# Side-chain substitutions in a minibinder against an SMI1/KNR4 family protein

The binding site on this gammaproteobacterial SMI1/KNR4 family protein posed a problem of mixed chemistry. It combined an acidic helix, glycine-rich stretches with exposed backbone, and scattered aromatic and aliphatic side chains. A binder had to cover the nonpolar surface while finding partners for the polar groups it buried.

Target sequence: MTITWNHYLWDEDHHVDPASIRYLEDELDIIFPQDYLDAVVSNDGKTPSPSVLSINGRTTGIDVLFLIEGGEPEESSTIRSNLEYIEDDVPEKIIPIMGTGGASVIAFDYRLSNRNPKVVFVNADKEGEDAITEISANFTDFLSLLKSAQHSYI

Starting binder, 66 residues: RKLLKELIKLMDEFDEKYPASKSLKVFKAISIFRANAIDLKKKIKKGEPLDENIVDDAKKIMAEVN

All structures and binding changes came from computational modelling of the interface, and none was measured. Each variant was built on the baseline, the best design up to that point, and compared with it. Substitutions always refer to the binder.

## 1. Positions 11 and 38

The variant with Met11 to Ile and Ile38 to Thr lost much of its predicted affinity. In helix 1, Ile11 covered target Gly102 and Ala103 as methionine had. In helix 2, Ile38 had rested against target Ser76, Ser81 and Tyr85, whereas the smaller, polar threonine only grazed the last two. Binder Arg34 also lost its hydrogen bond to the target Thr100 backbone. Poorer packing at position 38 was a plausible cause, and the starting design remained the baseline.

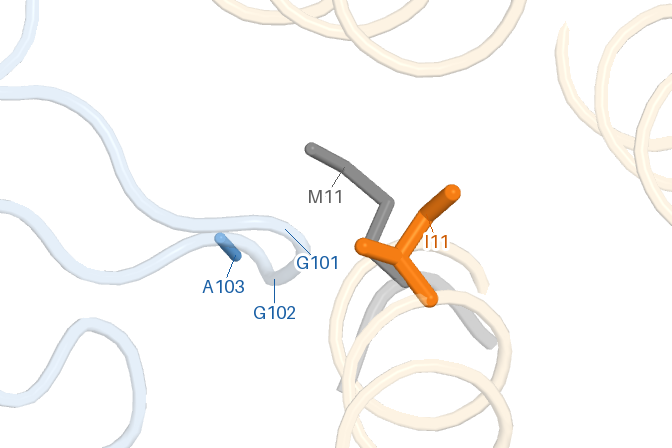
Met11 to Ile beside target Gly101, Gly102 and Ala103, with the old side chain gray, the new one orange and target residues blue. In every panel, a dashed line is a polar contact in that particular model; some don't hold up in repeat predictions, and the text doesn't count them.

## 2. Positions 28 and 35

Versus the baseline, the variant with Lys28 to Arg and Ala35 to Ser was predicted to bind about equally well. These helix 2 positions merely brushed target Leu9 and Ser76, respectively, before and after. Conservative changes at the rim appeared to matter little, and neither was kept.

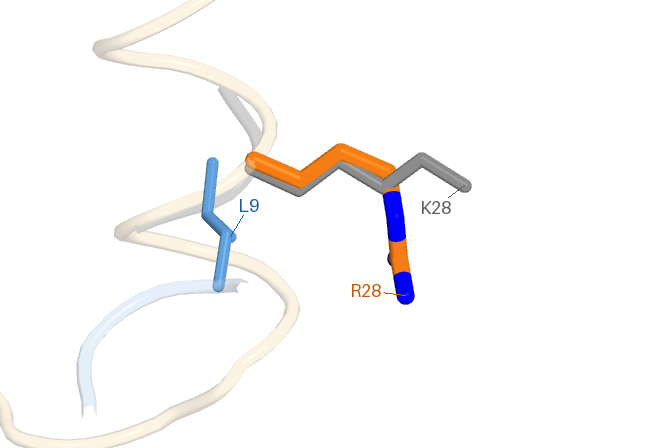
Lys28 to Arg near target Leu9.

## 3. Positions 16, 30, 37 and 38

Engineered into the baseline, Glu16 to Leu, Ile30 to Ala, Ala37 to Arg and Ile38 to Val loosened modelled binding. Arg37 added hydrogen bonds to target Asn82 and the Ala103 backbone, while position 16 stayed peripheral. However, Ala30 gave up close packing against target Asp63 and Gly101, and Val38 retained only a slight contact with target Ser81. The lost nonpolar bulk in helix 2 may have outweighed the new bonds. The variant was discarded.

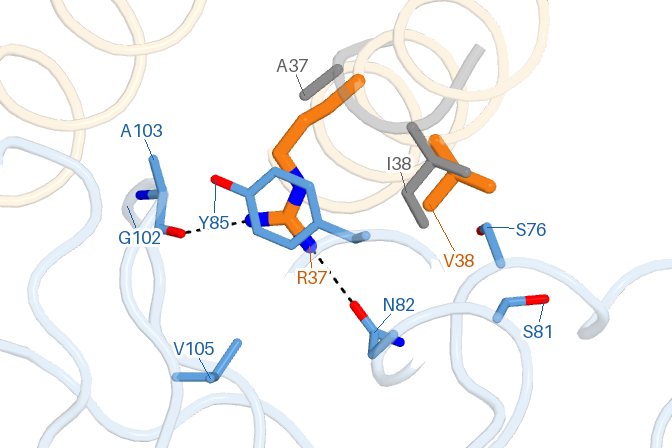
Ala37 to Arg and Ile38 to Val among target Ser76, Ser81, Asn82, Tyr85 and Ala103.

## 4. Positions 21 and 41

The variant with Ser21 to Tyr and Lys41 to Phe, set against the baseline, was a far weaker binder in the prediction and was dropped. It could not be placed reliably on the target, leaving its contacts unknown. Loop residue Ser21 had made no lasting contact, but Lys41 had lain against target Tyr85, hydrogen-bonded to its backbone and formed a salt bridge with Asp89. Phenylalanine could supply neither polar interaction, which made it the likelier cause.

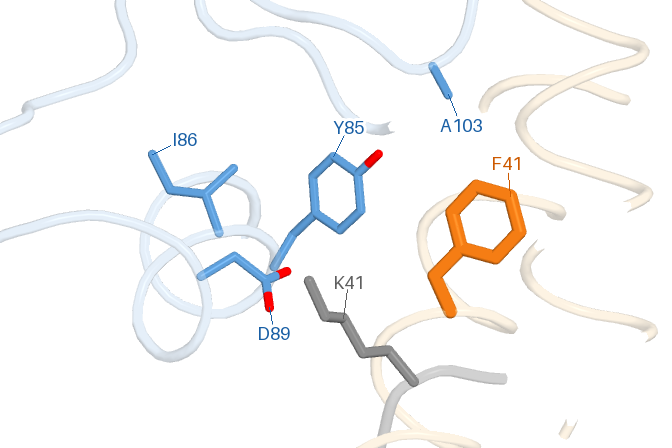
Lys41 to Phe near target Tyr85 and Asp89.

## 5. Positions 12 and 38

Predicted binding strength with Asp12 to Tyr and Ile38 to Val was far lower than for the baseline, which was retained. No dependable binding geometry emerged. Asp12 had paired with target Arg58 and hydrogen-bonded to the Ala103 backbone. A bulky ring may have fitted this polar spot poorly, although the shortened side chain at position 38 could also have been responsible.

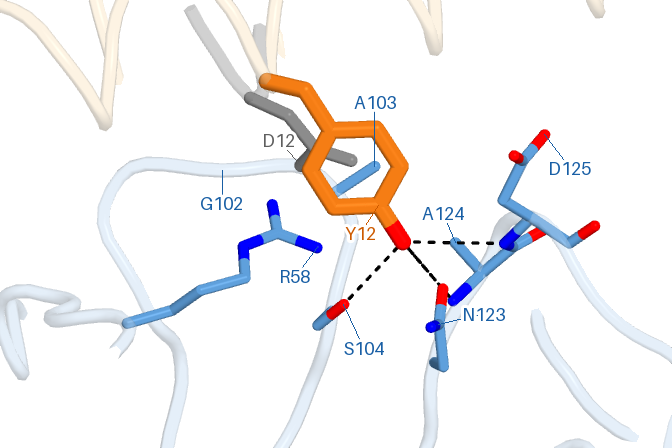
Asp12 to Tyr near target Arg58, Ala103 and Asp125.

## 6. Positions 15, 16, 38 and 45

The variant with Asp15 to Gly, Glu16 to Asn, Ile38 to Tyr and Lys45 to Asn lost predicted affinity heavily and was set aside. Its placement was uncertain. Glycine removed a side chain that had hydrogen-bonded to target Thr60 and the Gly61 backbone, and it also tends to destabilize helices. Asn45 lacked the charge that had paired with target Glu87 and Asp88, and Tyr38 may have been too large for its site. These effects could not be separated.

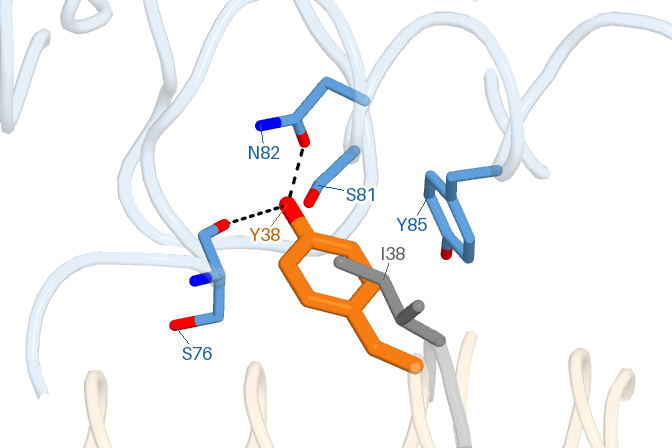
Ile38 to Tyr near target Ser76, Ser81 and Tyr85.

## 7. Positions 8, 15, 30 and 41

Versus the baseline, the variant with Ile8 to Gln, Asp15 to Asn, Ile30 to Thr and Lys41 to Ile was probably a much weaker binder. The model settled on no reliable complex. Polar side chains replaced isoleucines that had covered target Ala103 and Ala124 (position 8) and Asp63 and Gly101 (position 30), while positions 15 and 41 lost their charges. Any of these could have contributed, and none was retained.

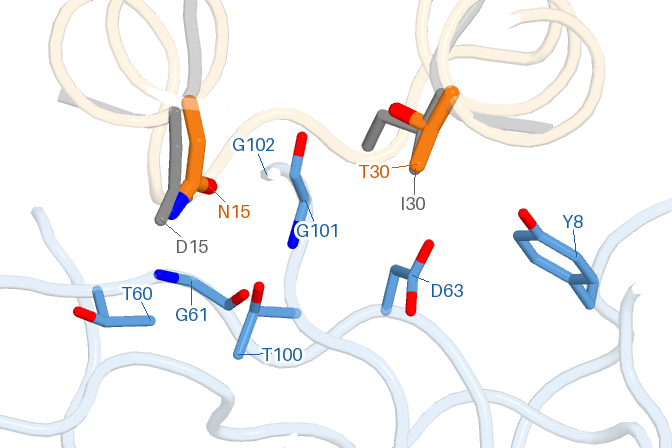
Asp15 to Asn and Ile30 to Thr near target Thr60, Gly61, Asp63 and Gly101.

## 8. Positions 14, 27, 31 and 38

Introduced together, Phe14 to Leu, Phe27 to Leu, Ser31 to Arg and Ile38 to Asn greatly loosened modelled binding, and the baseline stood. The bound arrangement was again unresolved. Phe14 and Ser31 had made only glancing contacts, but Phe27 had spanned target Tyr8, Leu9, Thr47 and Asp63. Shrinking that residue and making position 38 polar probably eroded the hydrophobic face of helix 2.

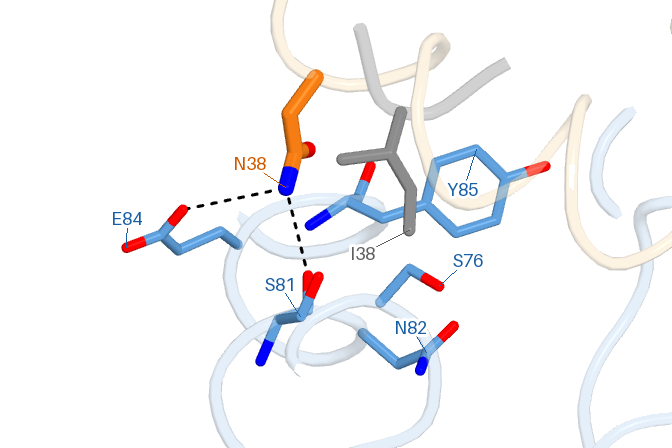
Ile38 to Asn near target Ser76, Ser81 and Tyr85.

## 9. Positions 8, 19, 22 and 42

The variant with Ile8 to Tyr, Pro19 to Ala, Lys22 to Arg and Lys42 to Ile, set against the baseline, was a stronger predicted binder and replaced it. Binder Tyr8 kept the contacts with target Ala103 and Ala124 and also reached Tyr85. In the loop, position 19 shifted from target Thr59 to Val52 and Thr60.

Lys22 had hydrogen-bonded to target Ser49, whereas Arg22 engaged Thr47, Ser51 and the backbones of Pro48 and Ile62, as suits a guanidinium group with its spread of donors. Ile42 exchanged a salt bridge with target Glu84 for packing against it. The arginine network and the longer reach of tyrosine were plausible contributors, though neither was tested alone.

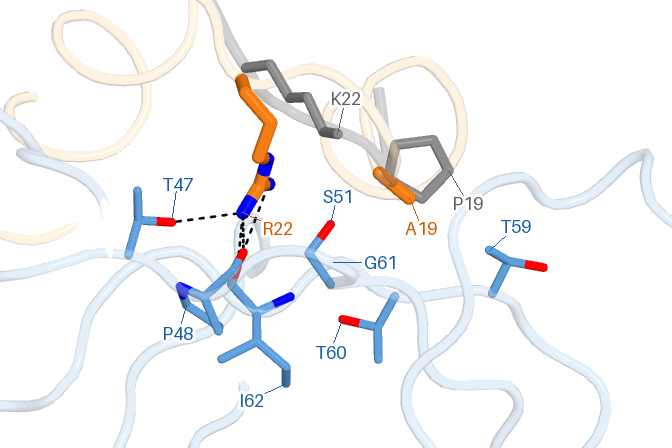
Pro19 to Ala and Lys22 to Arg near target Thr47, Pro48, Ser51, Thr60 and Ile62.

## 10. Positions 36 and 62

Computed binding strength with Asn36 to Ala and Met62 to Ile was higher than for the baseline, and both were carried forward. The contacts did not explain this, since neither position, in helices 2 and 3 respectively, engaged the target steadily. Alanine favors helices more than asparagine does, so an effect on the binder's own fold was possible.

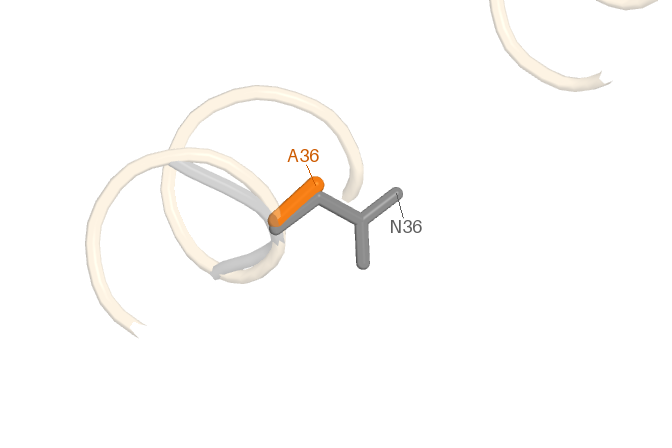
Asn36 to Ala, with no target residue close enough to be drawn.

## 11. Positions 24 and 46

The variant with Leu24 to His and Lys46 to Arg roughly kept its predicted affinity. Histidine lay against target Leu9 as leucine had, and Arg46 came only into marginal contact with target Glu84. Both ends of helix 2 seemed to tolerate these changes, and the baseline was unchanged.

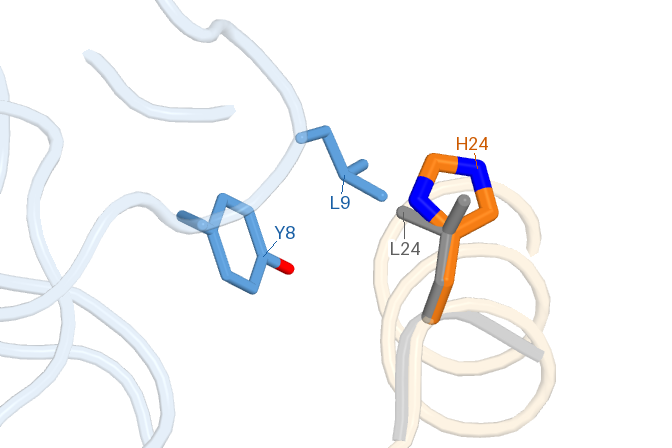
Leu24 to His near target Tyr8 and Leu9.

## 12. Positions 15 and 16

Versus the baseline, the variant with Asp15 to His and Glu16 to Leu was expected to bind far more weakly and was dropped. His15 hydrogen-bonded to the backbones of target Gly61 and Thr100 but lost the aspartate's bonds to Thr60 and the Gly102 backbone. Leu16 removed a salt bridge that Glu16 formed with target Arg58 in this baseline, and binder Arg34 lost its bond to target Thr100. A compact carboxylate probably suited the glycine-rich site better than a ring did.

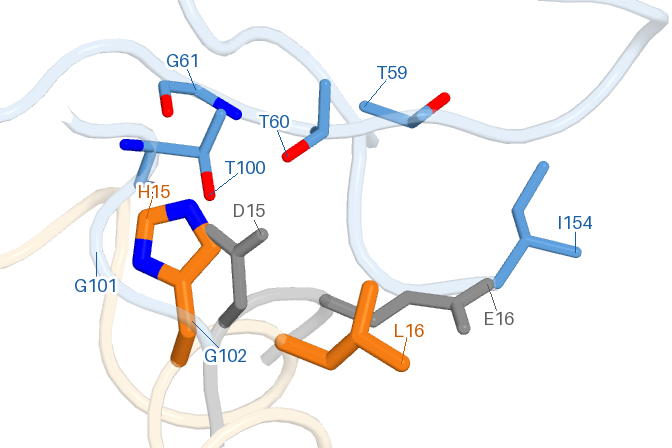
Asp15 to His and Glu16 to Leu near target Thr59, Thr60, Gly61, Thr100 and Gly102.

## 13. Positions 5, 8, 15 and 30

Built into the baseline, Lys5 to Glu, Tyr8 to Ala, Asp15 to Thr and Ile30 to Leu sharply loosened modelled binding. Glu5 forfeited a salt bridge with target Asp125, and Ala8 left target Tyr85 and Ala124 while scarcely reaching Ala103. Thr15 bonded to the target Thr100 backbone in place of Thr60, Gly61 and Gly102. Leu30 retained the contacts of isoleucine, so the losses in helix 1 seemed the likelier explanation. None was kept.

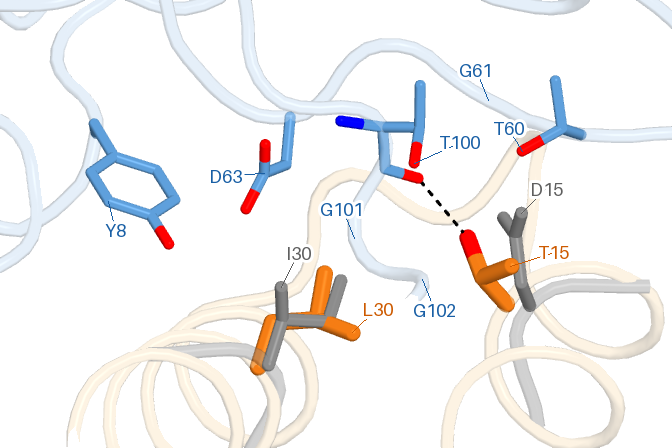
Asp15 to Thr and Ile30 to Leu near target Thr60, Gly61, Asp63, Thr100 and Gly101.

## 14. Positions 35 and 41

The variant with Ala35 to Leu and Lys41 to Glu, set against the baseline, was a weaker predicted binder and was discarded. Leu35 made fuller contact with target Ser76. Glu41 still lay against target Tyr85 but lost the backbone hydrogen bond and placed a negative charge beside Asp89. Turning a salt bridge into a repulsion probably cost more than the added packing returned.

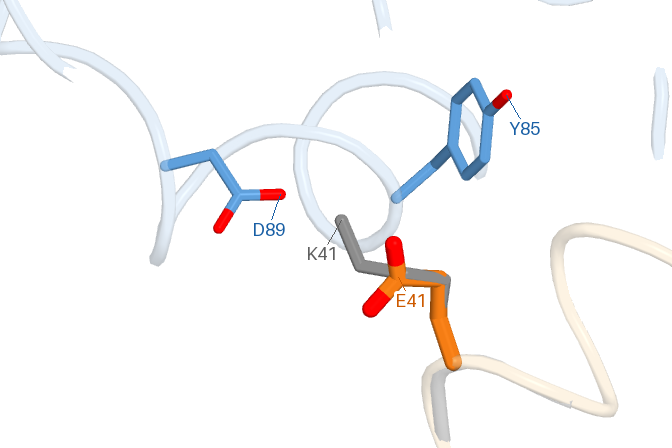
Lys41 to Glu near target Tyr85 and Asp89.

## 15. Positions 1, 12, 24 and 31

Predicted binding strength with Arg1 to Ser, Asp12 to Asn, Leu24 to His and Ser31 to Phe was far higher than for the baseline, and this variant became the new one. Asp12 had sat near the like-charged target Asp125. Neutral Asn12 hydrogen-bonded to that residue and kept the bond to the Ala103 backbone, although one to Arg58 was lost.

Phe31 packed against target Leu9 and Trp10, a nonpolar patch that serine had left largely uncovered. Position 1 was peripheral, and His24 had earlier appeared in a neutral variant. Relieved repulsion and added aromatic packing were therefore the likeliest sources of the gain.

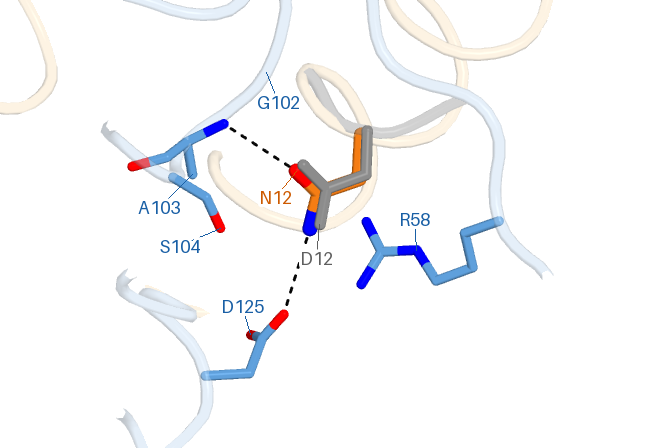
Asp12 to Asn near target Arg58, Ala103 and Asp125.

## 16. Positions 11, 22, 28 and 31

The variant with Met11 to Ser, Arg22 to Leu, Lys28 to Tyr and Phe31 to Tyr lost predicted affinity and was not adopted. Tyr31 preserved the packing on target Leu9 and Trp10 and added a hydrogen bond to the Pro73 backbone, while Tyr28 only skimmed Leu9. Ser11 lost contact with target Ala103, and Leu22 could make none of the arginine's hydrogen bonds. Those losses probably dominated.

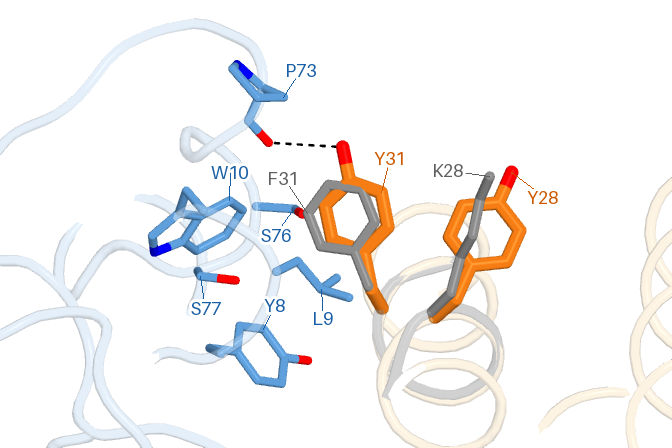
Phe31 to Tyr and Lys28 to Tyr near target Leu9, Trp10 and Pro73.

## The best design and what the target favored

Variant 15 was the best design overall and carried the substitutions of variants 9, 10 and 15. It was predicted to bind far better than the starting design, with a confidently modelled interface.

Final binder: SKLLKELYKLMNEFDEKYAASRSHKVFKAIFIFRAAAIDLKIKIKKGEPLDENIVDDAKKIIAEVN

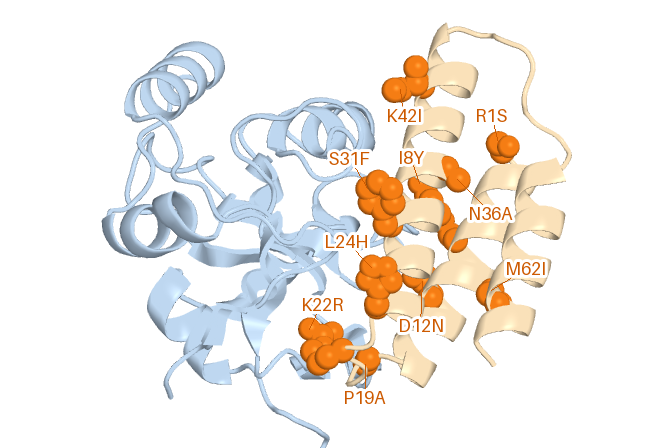
The final complex, with the target pale blue, the binder pale orange and side chains that differ from the start shown as orange spheres.

The predictions favored a binder with substantial nonpolar side chains on both contacting helices. These were Tyr8 and Met11 over target Ala103, Phe27 and Phe31 around target Leu9, Ile30 against target Gly101, and Ile38 against target Ser81 and Tyr85.

Among polar groups, they favored Asp15 at the target's glycine-rich backbone, neutral Asn12 beside target Asp125, and Arg22 bonding around target Thr47 and Ser51. Lys41 and Lys45 complemented the target's acidic helix. Arg34 paired with target Asp63, although it was never varied.

The predictions argued against placing acidic groups near target Asp89 or Asp125, trimming the packing residues, and replacing Asp15, Ile38 or Lys41. Every variant altered at one of those three positions fared worse, though always with other substitutions present, so these preferences remained inferences.